Interviewer: How does a binder grip a surface where small polar side chains and exposed backbone lie beside aromatic rings and scattered charges? That is the problem posed by the F5/8 type C domain of human contactin-associated protein-like 4.

The target sequence is: CDDPLVSALPQASFSSSSELSSSHGPGFARLNRRDGAGGWSPLVSNKYQWLQIDLGERMEVTAVATQGGYGSSNWVTSYLLMFSDSGWNWKQYRQEDSIWGFSGNANADSVVYYRLQPSIKARFLRFIPLEWNPKGRIGMRIEVFGC

The starting minibinder, 90 residues long, is: LISREQMLEDIRLLDELKAKGVIKESEYNSTMQIVLAAAGAGIGKYAESDDYQYLLKNFSPEEINEQREQMIKALKEKKKEYEEEQKAKQ

This is the structural model for those sequences.
């Protein structure tokens, strides 16, 4: 199962810890989209920020993809994933018993894709930026794949 | 740890910004957890949340306070911009 799960979700399915402006909100964080400011950016670029997706029901998530903010110097160079069935009890994604850090983007527009092994079974997913372009800020667009 | 007085000042700011629609519920809750963690004052639903426990487990008190300061400064700037926009509309 490798269906894109985020592109069909309503704006209400997206939330975040903060947003830089109304044009940088989480609803602008869809992969390959250019509307608004071209992606999500939090109010402050630090390690406490998150972008959250409500898949609507418990689903199997088999892959993720990320981009930076369209037309910007804003991209995330590494991130963690967390997931939840409830939206308030969260588990960190692990590989081989270690919290797994993903290498993210190196520019604003290239898509970076990772298959998840093991897959995640959950309703809610969070992207947690760890590092980003030092000449810019956190900027992120995403897609989630599964069924 | 920040003082109780500083914590309460931050909470008043968050309450005001949420009431004015300047920040969304998720932003209010996320920032509240940082303020409470910086004060060592996790209570109620915030103390039970994995977000609060994540902060305590992964960051020092000094790191949490630095992030609190960044957020509060940015929110005060956002409040000032909101107030200027409201005056310009009159």
């Amino acid at each position: 199962c490798d269906d894109p799960l985020v592109s069909a979700l309503p704006q209400a399915s997206f939330s975040s810890s903060s947003e830089l402006s109304s044009s940088h909100g989480p609803g602008f964080a869809r992969l390959n989209r250019r509307d608004g400011a071209g992606g999500w950016s939090p109010l402050v670029s630090n390690k406490y920020q998150w972008l959250q997706i409500d898949l609507g029901e418990r689903m199997e998530v088999t892959a993720v993809a990320t981009q930076g903010g369209y037309g910007s110097s804003n991209w995330v160079t590494s991130y963690l994933l967390m997931f939840s069935d409830s939206g308030w009890n969260w588990k960190q994604y692990r590989q081989e018993d270690s919290i797994w850090g993903f290498s993210g983007n190196a520019n604003a527009d290239s898509v970076v894709y990772y298959r998840l092994q093991p897959s995640i079974k959950a309703r809610f997913l969070r992207f947690i930026p760890l590092e980003w372009n030092p000449k810019g800020r956190i900027g992120m667009r995403i897609e989630v794949f599964g069924c | 740890l920040i003082s109780r007085e500083q914590m309460l000042e931050d909470i008043r700011l968050l309450d005001e910004l949420k009431a004015k629609g300047v920040i969304k519920e998720s932003e209010y809750n996320s920032t509240m957890q940082i303020v409470l963690a910086a004060a060592g004052a996790g209570i109620g639903k915030y103390a039970e949340s994995d977000d609060y426990q994540y902060l305590l487990k992964n960051f020092s008190p000094e790191e949490i306070n630095e992030q609190r300061e960044q957020m509060i400064k940015a929110l005060k700037e956002k409040k000032k911009e909101y107030e200027e926009e409201q005056k310009a509309k009159q």

Designer: It has to cover nonpolar surface while replacing the hydrogen bonds that polar groups make with water. The structures here are computed rather than measured, so every effect on binding is a prediction too.

Interviewer: Each design changes the running best binder, initially the starting sequence. What do E27Q and Q33I do in helix 2?

Designer: Predicted affinity falls. Glutamine removes a negative charge near target E19 and still touches target S17 and S18, but binder positions 27 and 78 lose their hydrogen bonds to the E19 backbone. That may outweigh the relief from repulsion, though position 33, with no steady target contact, could also matter.

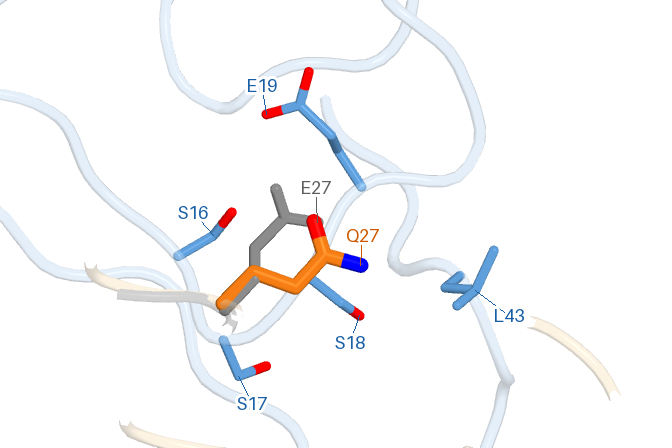
E27Q near target S17, S18 and E19, with the old side chain gray, the new one orange and target residues blue. Here and below, any dashes link polar atoms that lie close in one sampled model; a bond that most other predictions lack is treated as absent in the text.

Interviewer: What about S49M in a loop and M71R in helix 4?

Designer: The design ranks worse. Binder M49 rests against target W88, while R71 trades methionine's contact with target V44 for L43 and a hydrogen bond to the S17 backbone. Binder E27 loses its backbone partner. Partly burying arginine's charge may cost more than the new contacts return.

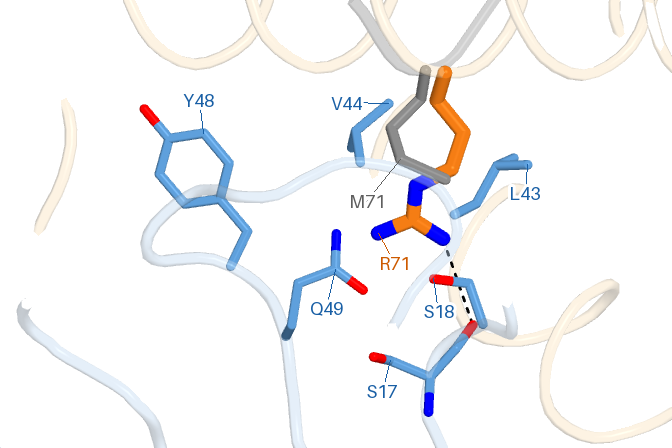
M71R among target S17, L43 and V44.

Interviewer: And S26D in helix 2 with Q70E in helix 4?

Designer: Together they are expected to reduce affinity. Binder S26 hydrogen-bonds to the backbone of target S16, whereas aspartate bonds to S15 and touches W50. Binder E70 keeps glutamine's contacts with target V44 and N46. Drawing the added charges out of water is a plausible penalty.

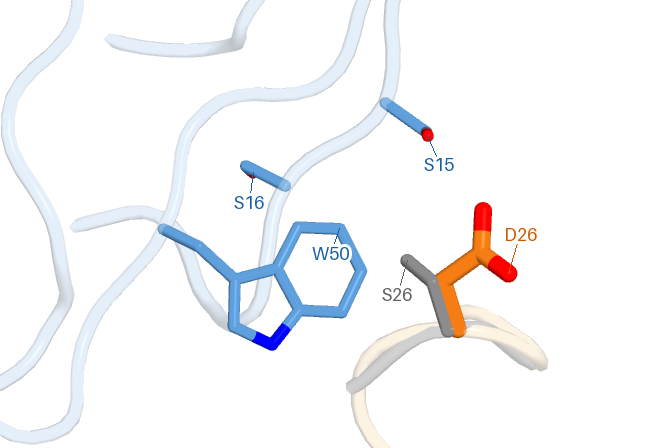
S26D beside target S15, S16 and W50.

Interviewer: How do K24Q, S30Y and E63L fare?

Designer: Predicted affinity falls sharply. Binder Y30 reaches beyond target S17 to Y48, Q49 and W50, adding hydrogen bonds. But binder loop position 24 loses its salt bridge to target E19, and position 63 its backbone hydrogen bond to target Y48. Either these losses or the ring's bulk could be responsible.

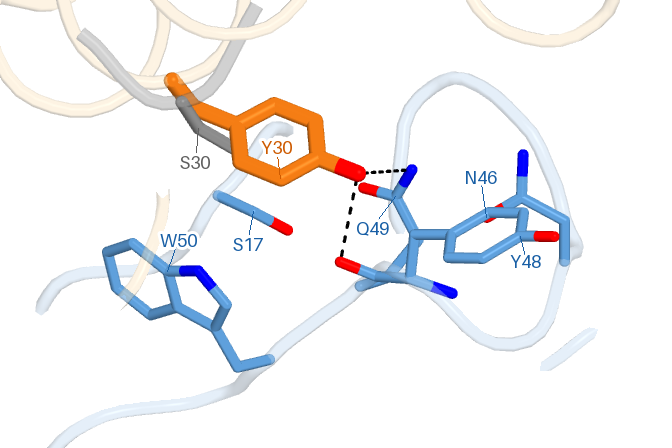
S30Y with target S17, Y48, Q49 and W50.

Interviewer: What happens with D50Y and L55V in helix 3?

Designer: Predicted affinity is about unchanged, so the running best stays. Binder Y50 gives up target N89 and a hydrogen bond to the W90 backbone, but lies against M82 and W90 and bonds to Q92. Binder V55 still touches target Y48. It looks like an even exchange.

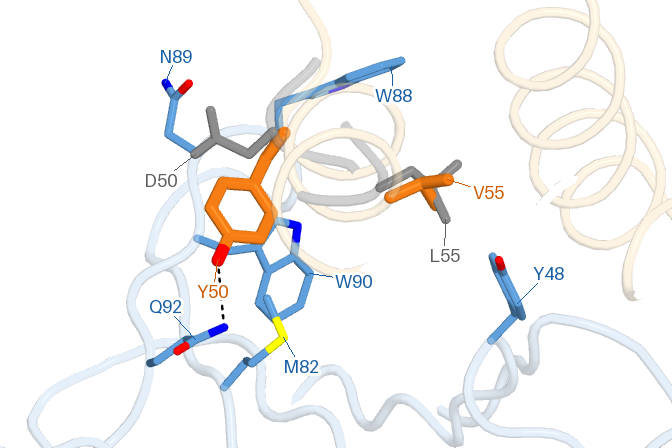
D50Y and L55V with target Y48, M82, W90 and Q92.

Interviewer: What do S26H and Q70H give?

Designer: A far poorer predicted binder. The original side chains hydrogen-bond to the target's S16 backbone and N46. Rigid histidine rings may fit those places badly, but the binder cannot be placed reliably, so there are no new contacts to interpret.

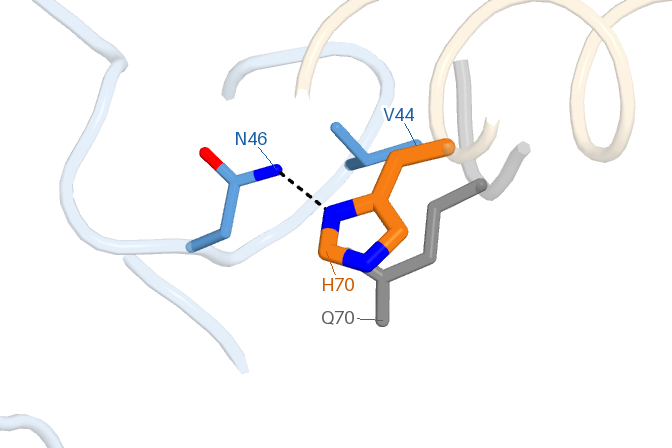
Q70H near target V44 and N46.

Interviewer: And S26A with E27Q?

Designer: Predicted affinity decreases. The hydrogen bonds to the backbone of target S16 and E19 disappear, and binder Q27 keeps only target S18. Binder D50 gains contacts with target W88 and N89, apparently too little compensation.

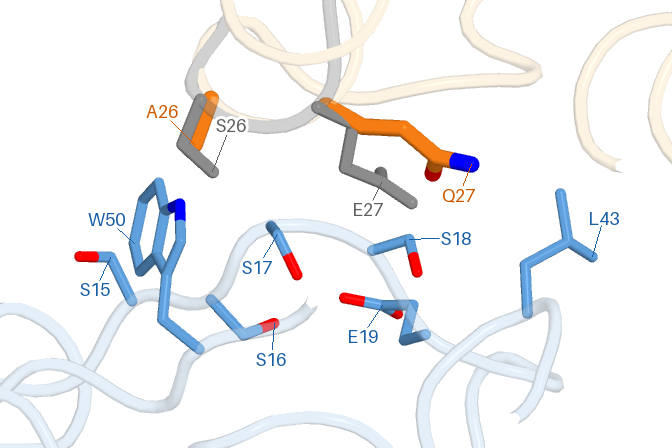
S26A and E27Q along target S16, S17, S18 and E19.

Interviewer: What about Q67I and M71Q in helix 4?

Designer: Predicted affinity rises, and both changes enter the running best. Binder I67 loses glutamine's hydrogen bond to target N46 but still lies against N46 and Y48, and binder Y54 now meets Y48 too. Binder Q71 only grazes target V44. Nonpolar cover for the tyrosine ring may explain the gain, though neither change is isolated.

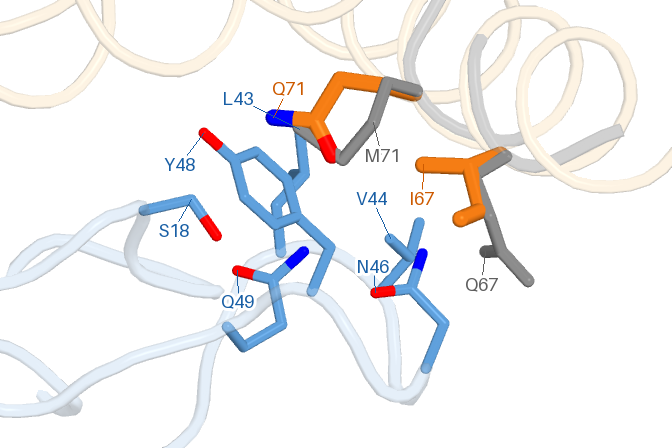
Q67I and M71Q with target V44, N46 and Y48.

Interviewer: From there, what do E27N, K45R and A74F do?

Designer: The design ranks far worse, with no dependable binding arrangement. Beforehand, binder E27 bonds to the target's E19 backbone, A74 sits against target L43, and loop residue K45 has no steady partner. Phenylalanine may overfill alanine's space, but that is conjecture.

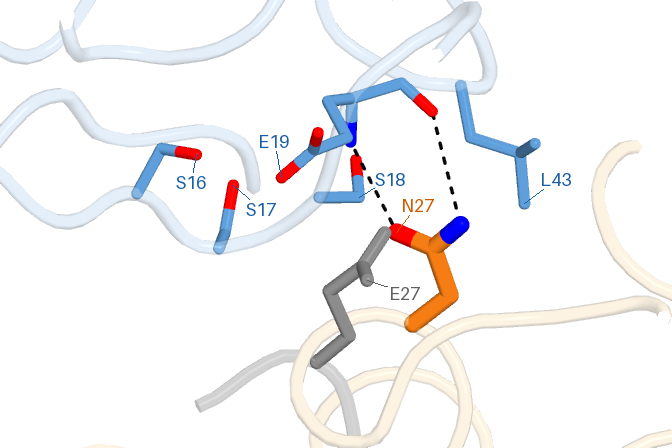
E27N near target S18, E19 and L43.

Interviewer: How about S30F and L75F?

Designer: They are expected to reduce affinity greatly. Binder F30 adds target Y48 and Q49 to its S17 contact, and F75 meets target L43 as leucine does. Meanwhile binder I67 loses target Y48, suggesting that a ring at position 30 disturbs useful packing nearby.

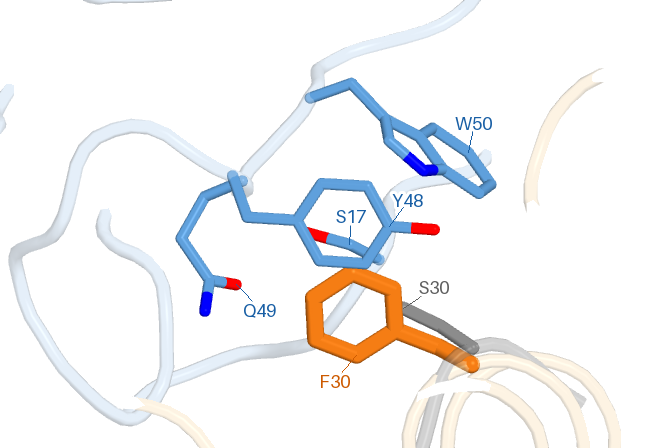
S30F beside target S17, Y48 and Q49.

Interviewer: And S26L with Q71V?

Designer: Predicted affinity decreases steeply. Leucine touches target W50 but has no hydroxyl for the S16 backbone, and valine, like glutamine, only skims the target. Binder K24, S30 and K78 also lose contacts at target S17 and E19, so the larger residue at 26 may unsettle that edge.

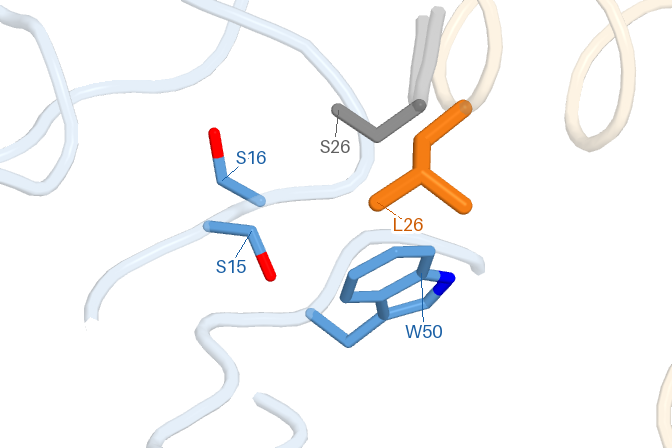
S26L near target S15, S16 and W50.

Interviewer: What follows from E27N and K45Y?

Designer: This is a poorer predicted binder. Binder N27 retains the bond to the target's E19 backbone and adds L43, while Y45 hardly reaches target W88. Binder S26 loses its hydrogen bond, and S30 trades packing against target S17 for a backbone bond. The shorter asparagine may shift helix 2.

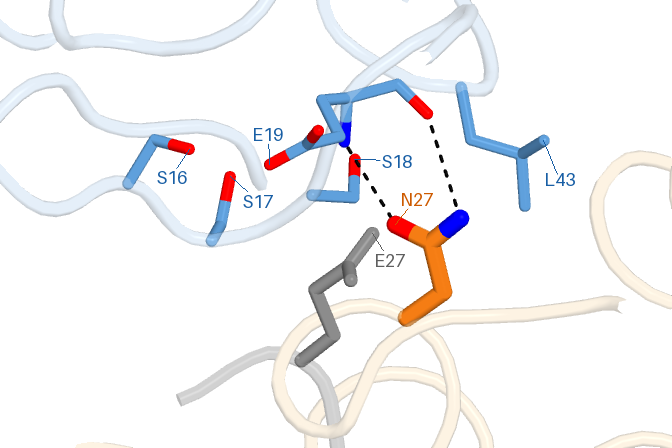
E27N with target S17, S18, E19 and L43.

Interviewer: What about I34W and A74F?

Designer: Predicted affinity falls a long way, and no trustworthy complex emerges. Binder I34 in helix 2 and A74 in helix 4 already touch target Y48 and L43, respectively, so large rings may lack room. Both designs containing A74F behave this way, but neither isolates it.

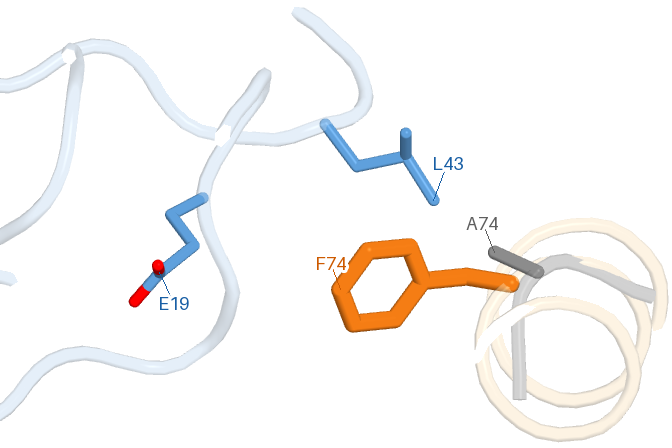
A74F near target E19 and L43, with the old binder laid onto the new pose.

Interviewer: And D51E with the reversal Q71M?

Designer: That probably ranks worse. Binder E51 in helix 3 keeps the salt bridge to target R126 and adds a hydrogen bond to Y48, while M71 regains target V44. However, binder K57 approaches the similarly charged target R94, and binder K78 loses its backbone partner, possibly offsetting those gains.

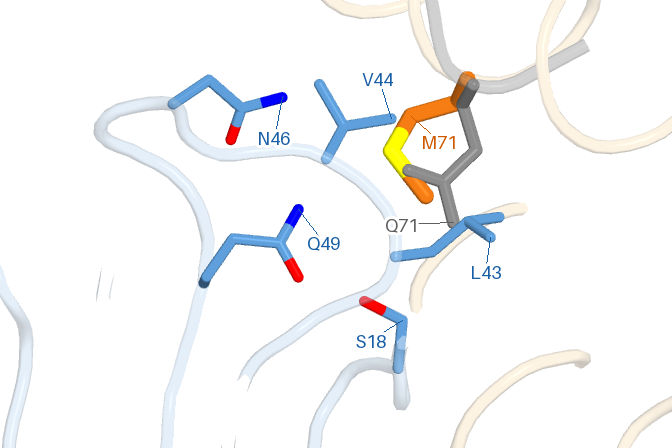
Q71M beside target L43, V44 and Q49.

Interviewer: How do E27Q and I67F fare?

Designer: They are expected to enhance affinity, and both are carried forward. Binder F67 keeps target N46 and Y48, perhaps suiting the tyrosine with its broader, aromatic face. Binder Q27 loses the bond to the target's E19 backbone but also the repulsion from E19, and binder K78 gains a bond to the target's L20 backbone. Earlier designs with E27Q rank worse, so its value may depend on context, or F67 may carry it.

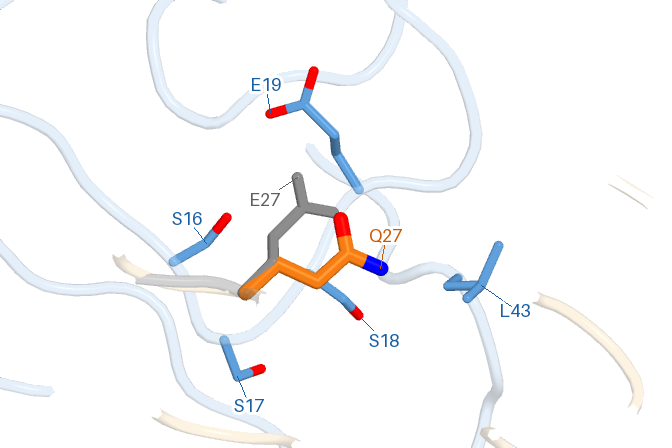
E27Q alongside target S17, S18 and E19.

Interviewer: What do S26A, K45E and Q71M do?

Designer: Predicted affinity increases slightly, making this the running best. Binder M71 swaps a hydrogen bond to target Q49 for packing against V44. Binder A26 gives up the bond to the target's S16 backbone, while Q27 gains target S17, and position 45 still has no steady partner. Closer packing may just repay the lost bonds.

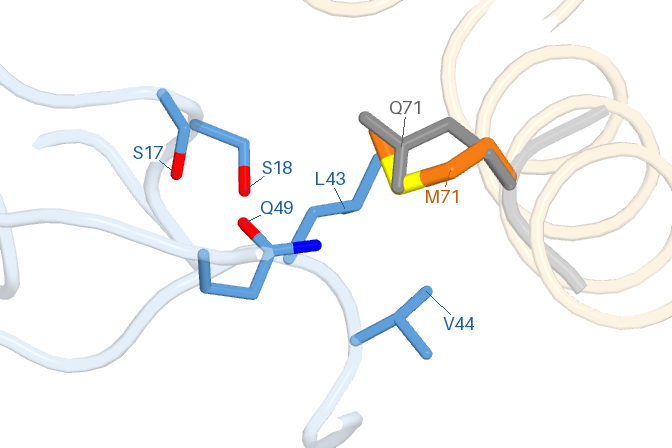
Q71M among target L43, V44 and Q49.

Interviewer: What about Q27Y, M71A and K78T?

Designer: The result is a much poorer predicted binder. Binder Y27 adds target L43 and a backbone hydrogen bond with S17. But the shortened residues at 71 and 78 scarcely reach target V44 and L43, the bond to target L20 goes, and binder L75 loses L43. Helix 4 seems to lose much of its hold.

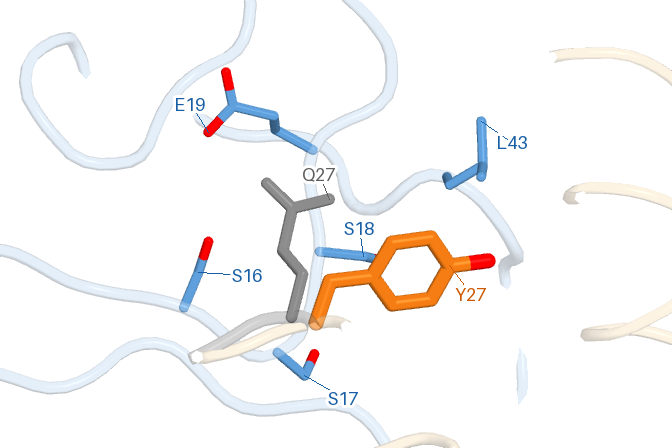
Q27Y with target S17, S18 and L43.

Interviewer: And A26D with D51E?

Designer: The pair ranks worse. Binder D26 gains target W50, and E51 adds target W90 while keeping the R126 salt bridge. Binder Y54 loses target M82, and binder K78 its bond to the target's L20 backbone. Charge at 26 or extra length at 51 may displace these neighbors.

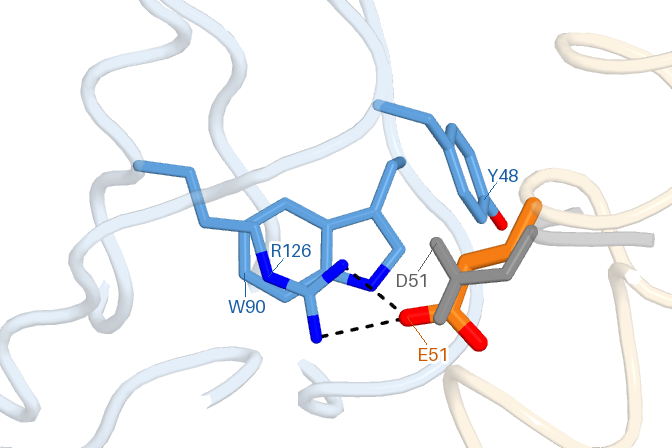
D51E near target Y48, W90 and R126.

Interviewer: Which design is best overall?

Designer: The one carrying S26A, E27Q, K45E and Q67F, with methionine restored at 71. It ranks far better than the start, and its interface is predicted with confidence.

Its sequence is: LISREQMLEDIRLLDELKAKGVIKEAQYNSTMQIVLAAAGAGIGEYAESDDYQYLLKNFSPEEINEFREQMIKALKEKKKEYEEEQKAKQ

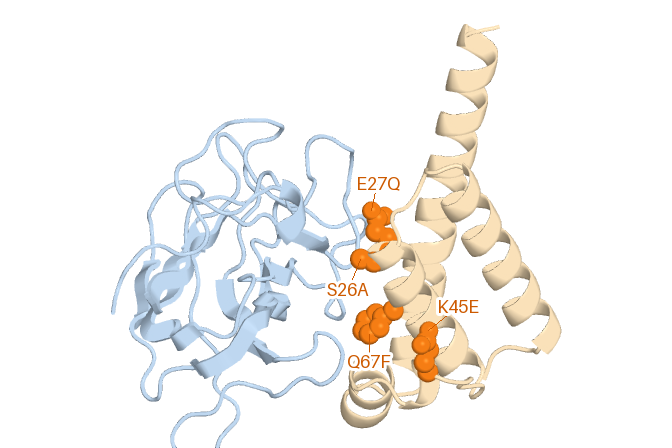
The final complex, with the target pale blue, the binder pale orange and side chains that differ from the start as orange spheres.

Interviewer: What does this target want from a binder?

Designer: The predictions favor nonpolar cover for target Y48, supplied by binder I34, Y54, L55 and F67. Along helix 4, they favor M71 against target V44, small A74 and L75 against target L43, Q70 bonding to target N46, and a long K78 reaching the target's L20 backbone. The favored design also retains salt bridges from binder K24 to target E19 and binder D51 to target R126, with binder D50 bonding to the target's W90 backbone.

Beside the target's serine-rich stretch, they favor alanine or serine at binder 26, serine at 30 and, in the company of F67, glutamine at 27. They disfavor designs with bulk or charge at 26, rings at 30 or 74, glutamate at 51, or short side chains at 71 and 78. Because the changes come in groups, these preferences are inferences, but new contacts repeatedly fail to raise predicted affinity when existing ones are lost nearby.